The target is Gar1, an H/ACA RNA-protein complex protein from a Candidatus Bathyarchaeota archaeon. The site joins its N-terminal strand, neighboring strands, a short loop and the C-terminal tail.

Target sequence: MLRRLGRALHISRNRRLILRIDPDSEAPMLGETVFDSNLNPVGVVEDIFGPVVSPYAAIRARAGDASASIGKPLYAMRGTGKSI

The starting binder is an antibody Fv: VH: EVQLVESGGGLVQPGGSLRLSCAASGFTFSDHFMSWVRQAPGKGLEWVSVITLEGTGRYADSVKGRFTISRHNSKNTLYLQMNSLRAEDTAVYYCARFDDDEEVWGQGTTVTVSS VL: DIVMTQSPSFLSASVGDRVTITCRASQGIKRFLAWYQQKPGKAPKLLIYAASYLQSGVPSRFSGSGSGTEFTLTISSLQPEDFATYYCQQGIFLPNATFGQGTKLEIK

This is the structural model for those sequences.
């Protein structure tokens, strides 16, 4: 069961893919695997930070180039979010 | 209201083919992953297939090479083409939307594969 | 492949009873487990997600616990409408989200 998390924004200075969580979506748990729109794993949630509503997630990318995900929606497995 | 309605089930001989349809309403169909889940009589649920936003199908090993999932976004319709049907494919087939806060299931369509 | 095994397969209980159903995964799945209720002739209904979170609209008598390989669904005071078949489902490995074989809860 998948759910949309939000859009990838950019790569941070410490080489993490930064994702903005949609306002109506629950933030993922730390260690949760994140997927692209074709169900390829992109990376794992390393940190959740910023606003209480629509926070940011830092994603530690799997091997390869995470820049291909910039501007695209990312997904997590349903039932992995933390209620706020 | 979000609704999914399956159709196209029926009685078919082993080796035959059947195409299931799932009509979606109440949401932006093209924005969602869509899946098929089946349930044999008196048995548990079995995931069958999922189609991605880019139209890529993924399949359970038991149906790989025989079943094809597809979607027609402008018609808000999900399909399952089932070829080379076997007795063990006899089940109620559900379409489901599972990539949102609320899961939505259809009521199912019955496929019976029998001589 | 991850095999999900439920116990018991059948459970007979009375209204007002406390009921516990167990689900075991063949590999660690962290907390990526869901519980579903299904009544005859109906589609499954999600009850619990992420092992312990209650889906919106589900009565508070339902609760879930566990992590790793062993998980439990508990109904604290059984109601007439709770007689159904219950399934666990792992959701850690896409696309192969697999279900347990089911637990049928019958009236005594």
């Amino acid at each position: 069961m998948l759910r949309r998390l939000g859009r990838a924004l950019h790569i941070s200075r410490n080489r993490r893919l930064i994702l903005r969580i949609d306002p109506d979506s629950e933030a993922p748990m730390l260690g949760e695997t994140v997927f692209d729109s074709n169900l390829n794993p992109v990376g794992v949630v390393e940190d959740i930070f910023g606003p209480v509503v629509s926070p940011y997630a830092a994603i530690r990318a799997r091997a390869g180039d995470a820049s291909a995900s910039i501007g695209k929606p990312l997904y997590a497995m349903r039932g992995t979010g933390k209620s706020i | 209201e979000v609704q999914l309605v399956e159709s196209g089930g029926g009685l078919v001989q082993p080796g035959g083919s059947l195409r299931l349809s799932c009509a979606a309403s109440g949401f932006t169909f093209s924005d969602h992953f869509m899946s098929w889940v089946r349930q044999a009589p008196g048995k548990g649920l079995e995931w069958v297939s999922v189609i991605t936003l880019e139209g890529t199908g993924r399949y359970a090993d038991s149906v790989k090479g025989r079943f094809t999932i597809s979607r027609h976004n402008s018609k808000n319709t999900l399909y399952l083409q089932m070829n080379s049907l076997r007795a063990e494919d006899t089940a109620v087939y559900y379409c489901a939307r599972f990539d949102d806060d609320e899961e939505v299931w259809g009521q199912g369509t019955t496929v019976t594969v029998s001589s | 492949d991850i095999v999900m095994t439920q116990s018991p397969s059948f459970l007979s209980a009375s209204v007002g009873d406390r009921v516990t159903i167990t689900c075991r995964a063949s590999q660690g799945i962290k907390r990526f487990l869901a519980w579903y209720q299904q009544k005859p002739g109906k589609a499954p209904k999600l009850l619990i997600y992420a092992a312990s979170y209650l889906q919106s609209g589900v009565p508070s008598r339902f609760s879930g616990s566990g992590s790793g390989t062993e998980f439990t669904l508990t109904i604290s005071s059984l109601q007439p409408e709770d007689f159904a078949t219950y399934y666990c489902q792992q959701g850690i490995f896409l696309p192969n989200a697999t279900f347990g074989q089911g637990t049928k809860l019958e009236i005594k």

All structures and binding outcomes here come from a computational model, and none is measured in an assay. Numbering is sequential along each chain.

## Step 1: heavy-chain R58A

Heavy-chain R58, in CDR-H2, hydrogen-bonds to the backbone of target N38. Replacing it with alanine is predicted to weaken binding. No reliable pose emerges, perhaps because alanine has neither the reach nor the polar tip to engage this loop.

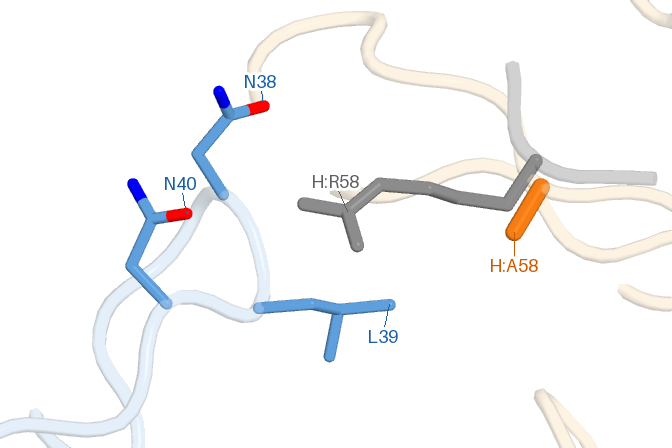
Heavy-chain R58A is overlaid on the earlier pose near target N38, L39 and N40, with the old side chain gray, the new one orange and target residues blue. The close-ups each come from a single predicted structure, whose polar contacts are dashed; the discussion ignores those that don't recur across predictions.

## Step 2: light-chain K30Y

In CDR-L1, light-chain K30 only grazes target G31. Tyrosine here is expected to reduce affinity. The complex becomes uncertain, which so faint a contact does not explain.

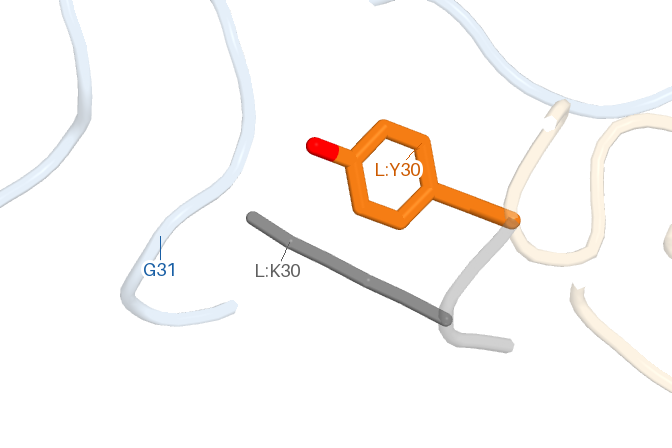
Light-chain K30Y is shown with target G31.

## Step 3: light-chain A50K

Light-chain A50, in CDR-L2, rests against target G79. Lysine leaves predicted binding about the same and is not kept. The pose shifts, and the new positive charge lies near target R3, an unlikely partner.

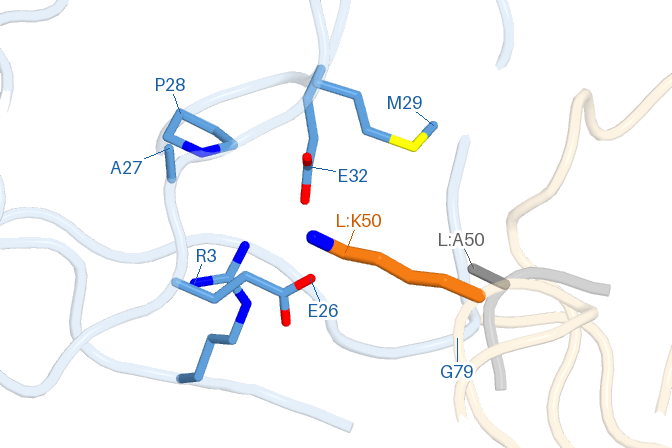
Light-chain A50K appears with target residues including R3, E32 and G79.

## Step 4: light-chain Q55R/L94A

Light-chain Q55, in CDR-L2, hydrogen-bonds to target R78, while light-chain L94, in CDR-L3, covers target L2, F35, L39 and M77. The double variant is predicted to bind worse. It cannot be placed with confidence, and either repulsion between arginines or lost hydrophobic packing could be responsible.

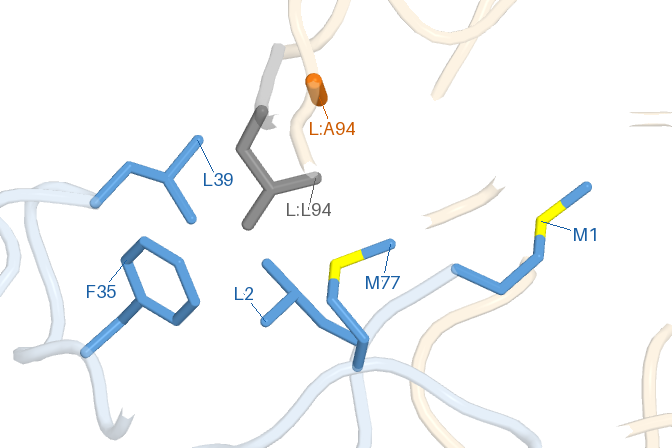
Light-chain L94A is overlaid on the earlier pose near target L2, F35, L39 and M77.

## Step 5: heavy-chain R58K/D100E

Heavy-chain R58 bonds to the target N38 backbone, and heavy-chain D100, in CDR-H3, hydrogen-bonds through its own backbone to target L2 and R78. Expected affinity hardly changes, so the starting design remains the current lead. Lysine trades the hydrogen bond for packing against target L39, and glutamate keeps the link to R78. Preserving both charges may make the pair tolerable.

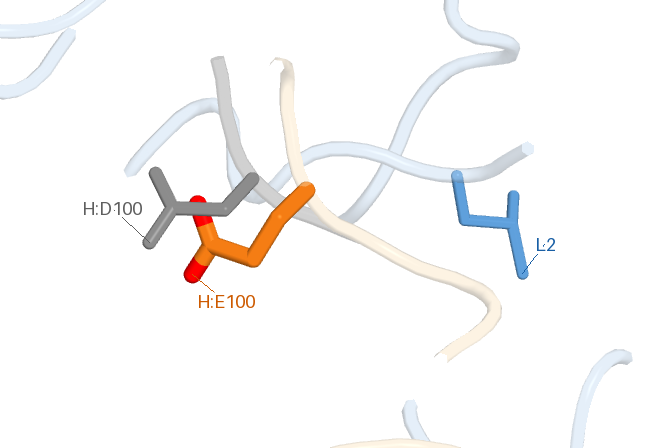
Heavy-chain D100E is shown with target L2.

## Step 6: heavy-chain E54N

Heavy-chain E54, in CDR-H2, hydrogen-bonds to target S37 and leans on N38. The asparagine variant is expected to be a weaker binder. It has no dependable pose, suggesting that glutamate's length or charge matters here.

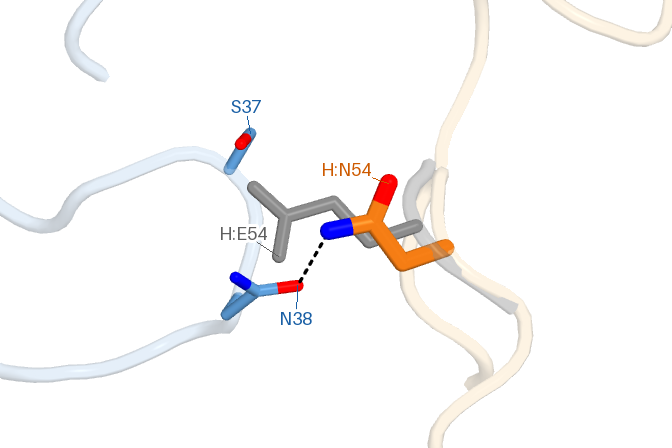
Heavy-chain E54N appears beside target S37 and N38.

## Step 7: light-chain L94P

Proline replaces the CDR-L3 leucine that covers target L2, F35, L39 and M77. The edit is predicted to strengthen binding, and the variant becomes the current lead.

Proline makes no consistent contact itself. However, heavy-chain E54 gains a salt bridge to target K72, and heavy-chain R58 and light-chain F93 reach target L39. Heavy-chain L53 and D100 release target Y75 and R78, respectively. Proline restricts the backbone, so it may shape the loop in a way that seats the Fv better.

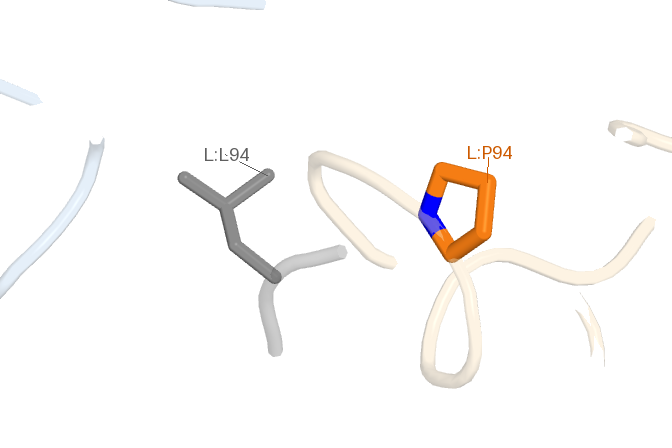
Light-chain L94P is shown with the old binder overlaid on the new pose and no target residue near enough to draw.

## Step 8: light-chain F32Q

Light-chain F32, in CDR-L1, now lies against target M77 and T80. With glutamine, predicted binding is much the same, and the edit is dropped. Only the M77 contact persists, suggesting that the aromatic ring is dispensable.

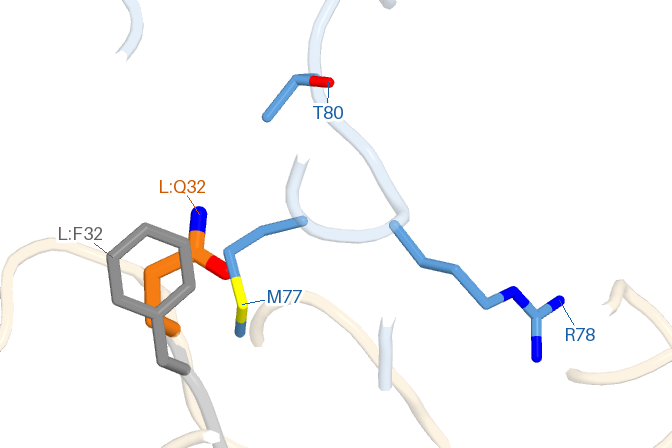
Light-chain F32Q is shown with target M77, R78 and T80.

## Step 9: heavy-chain H32Y/light-chain F32V

Heavy-chain H32, in CDR-H1, has no stable target contact, whereas light-chain F32 touches target M77 and T80. Together the edits are expected to enhance affinity, and both are carried forward.

Valine packs against target M1, M77 and G79, while tyrosine finds no steady partner. Heavy-chain D31, L53 and D100 gain contacts with target R4, Y75 and M1, respectively, though heavy-chain R58 and light-chain Q55 lose some. A compact hydrophobic group plausibly suits the two methionines, but neither edit can be credited alone.

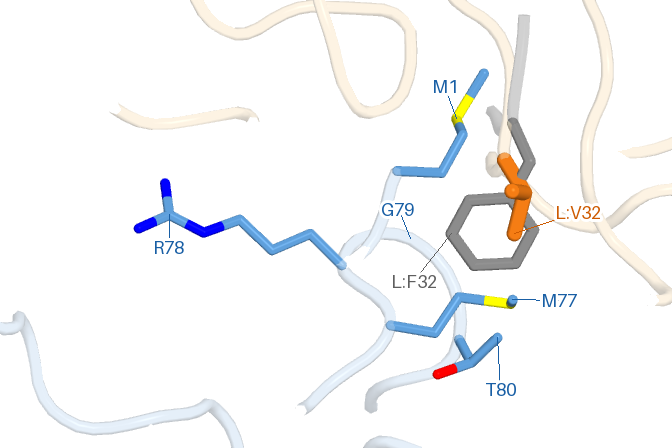
Light-chain F32V appears with target M1 and M77 through T80.

## Step 10: light-chain G91N

Light-chain G91, in CDR-L3, brushes target M1 and M77. The asparagine variant is predicted to bind better and takes over as the current lead.

Asparagine only skims target M77, but heavy-chain F98 gains packing against target L2 and L39, and heavy-chain D99 against target M1. The heavy-chain contacts gained in step 9 disappear. The benefit is probably indirect, with the loss of a flexible glycine perhaps helping to position neighboring CDR-H3.

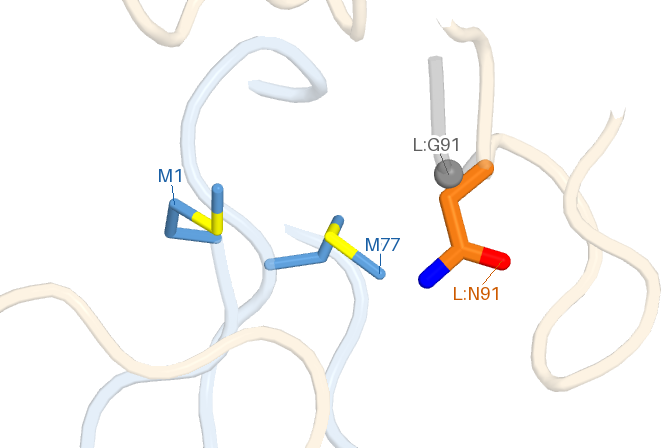
Light-chain G91N is shown with target M1 and M77.

## Step 11: light-chain R31L

Light-chain R31, in CDR-L1, packs against target G79, shares a backbone hydrogen bond with it, and also bonds to target S83 and the G81 backbone. Leucine makes little difference to expected affinity and is not adopted. Only the G79 contacts survive, so the other bonds seem to add little, as is common for exposed polar groups.

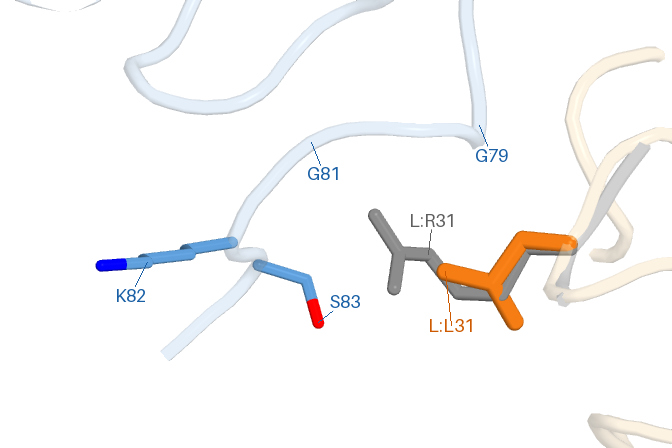
Light-chain R31L appears with target G79, G81, K82 and S83.

## Step 12: heavy-chain D100N/light-chain R31K

Heavy-chain D100 now only grazes target M1 and L2, while light-chain R31 holds target G79, G81 and S83. Predicted binding stays level, and the current lead stands. Asparagine remains marginal, and lysine keeps just the G79 contacts. Light-chain Y49 gains a hydrogen bond to target R78, while some packing on target M1 and L2 is lost. The aspartate's charge appears unnecessary.

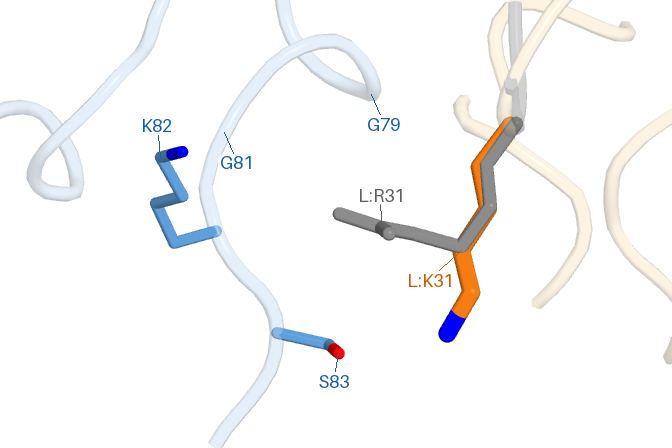
Light-chain R31K is shown with target G79, G81, K82 and S83.

## Step 13: light-chain R31S/V32I

Light-chain R31 engages the target's tail, and its neighbor V32 sits against target M77 and G79. This pair of edits is predicted to weaken binding greatly. Serine retains the G79 contacts and isoleucine adds target T80, but the heavy chain loses its salt bridge to target K72 and some packing on L2 and L39. Either the shorter serine or the bulkier isoleucine could disturb how the Fv sits.

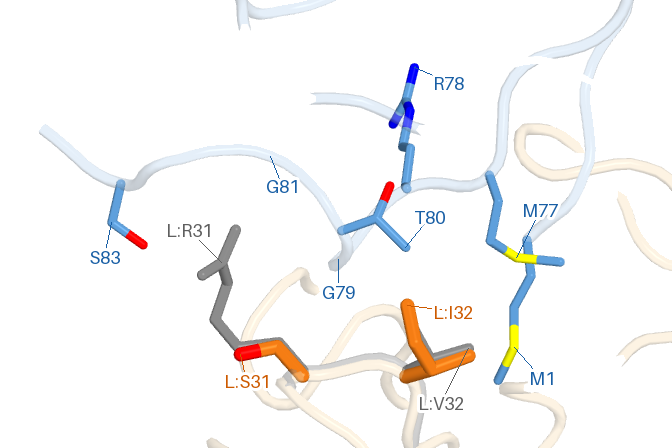
Light-chain R31S/V32I appears with target residues including M77, G79, T80 and S83.

## Step 14: light-chain I92H

Light-chain I92, in CDR-L3, makes only glancing contact with target T80. Histidine is expected to reduce affinity sharply. It finds no steady partner and the pose shifts. Despite new contacts elsewhere, heavy-chain E54 loses target K72, and heavy-chain F98 leaves target L2 and L39. Isoleucine may therefore serve mainly to support the loop.

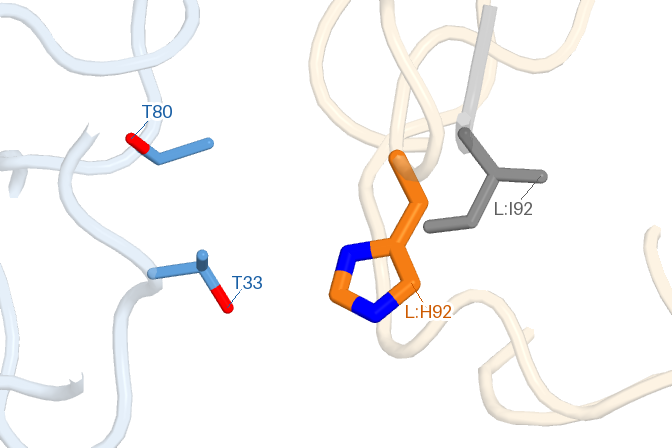
Light-chain I92H is shown with target T33 and T80.

## Step 15: heavy-chain R58L/light-chain P94F

Heavy-chain R58 bonds to the target N38 backbone, and light-chain P94 by now rests on target F35 and M77. The variant is expected to be a much weaker binder. Leucine touches target L39 and phenylalanine covers L2, L39 and M77, yet the K72 salt bridge and some heavy-chain packing are again lost. Removing either the hydrogen bond or proline's constraint could account for this.

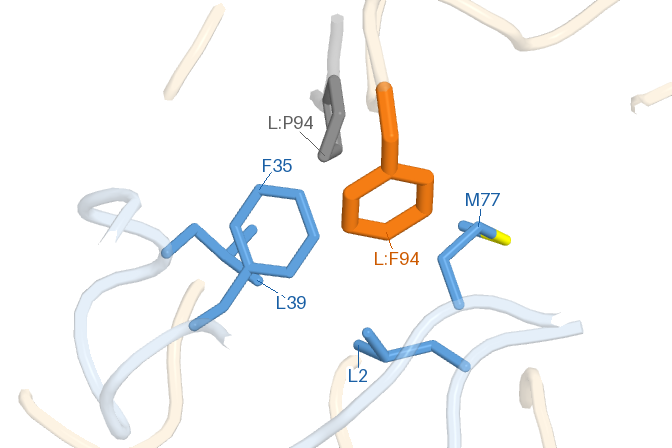
Light-chain P94F appears with target L2, F35, L39 and M77.

## Step 16: heavy-chain F33R

Heavy-chain F33, in CDR-H1, nestles against target S37, L39 and Y75. With arginine, the Fv is predicted to bind far worse. No trustworthy pose remains, probably because a charged group is a poor substitute for a ring on this largely nonpolar patch.

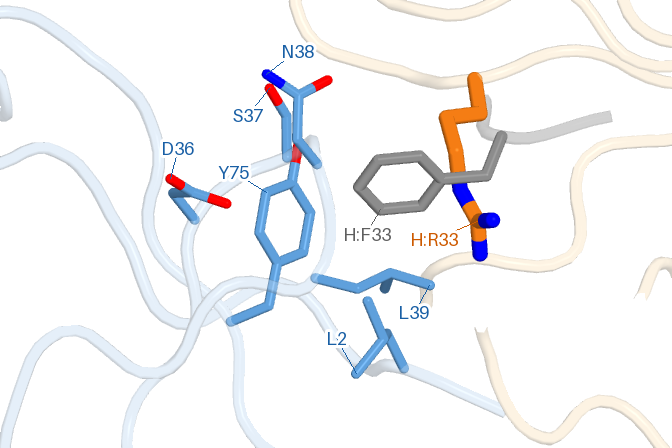
Heavy-chain F33R is shown with target residues including S37, L39 and Y75.

## Step 17: heavy-chain D100P/light-chain R31S

Heavy-chain D100 lightly touches target M1 and L2, and light-chain R31 bonds to the target's tail. The edits are expected to reduce affinity severely, and the pose is unresolved. Proline may distort CDR-H3 beside its backbone pairing with target L2. However, serine also features in step 13 and may share the blame.

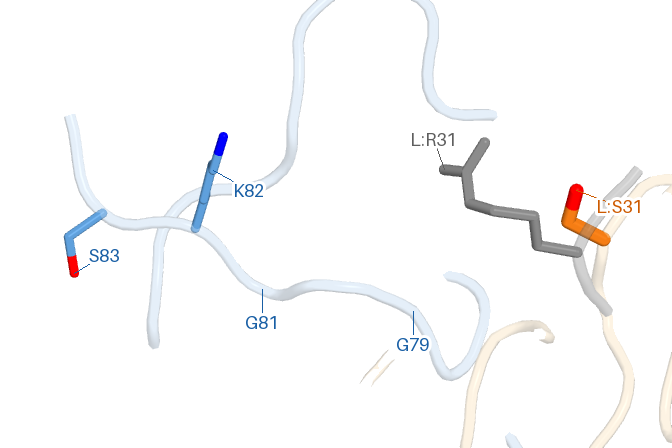
Light-chain R31S appears with target G79, G81, K82 and S83.

## The resulting design

The best design is that of step 10, carrying heavy-chain H32Y and light-chain F32V/G91N/L94P. It is predicted to bind far better than the start, with a confidently modelled interface.

Final sequence: VH: EVQLVESGGGLVQPGGSLRLSCAASGFTFSDYFMSWVRQAPGKGLEWVSVITLEGTGRYADSVKGRFTISRHNSKNTLYLQMNSLRAEDTAVYYCARFDDDEEVWGQGTTVTVSS VL: DIVMTQSPSFLSASVGDRVTITCRASQGIKRVLAWYQQKPGKAPKLLIYAASYLQSGVPSRFSGSGSGTEFTLTISSLQPEDFATYYCQQNIFPPNATFGQGTKLEIK

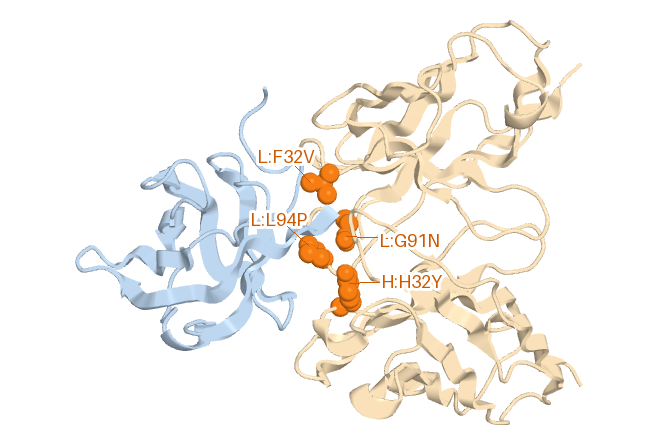
The final complex shows the target in pale blue, the binder in pale orange and the changed side chains as orange spheres.

The predictions favor a hydrophobic center, with aromatic heavy-chain F33 and F98 covering target L2, L39 and Y75. Around it, polar heavy-chain T52, T56 and R58 bond to target N38, and a long, acidic E54 reaches target S37 and K72. Heavy-chain D99 pairs with the target L2 backbone, while heavy-chain D101 meets the charge of target R78.

In the light chain, they favor compact V32 against target M77 and G79, and a CDR-L3 with N91, I92 and P94, apparently for its shape. Light-chain position 31 holds target G79 and accepts arginine, lysine or leucine.

Edits to avoid include arginine at heavy-chain 33, asparagine at heavy-chain 54, alanine at heavy-chain 58 and, less certainly, serine at light-chain 31 or proline at heavy-chain 100. Light-chain K30Y and I92H add a general warning: a residue that scarcely meets the target can still matter to predicted binding.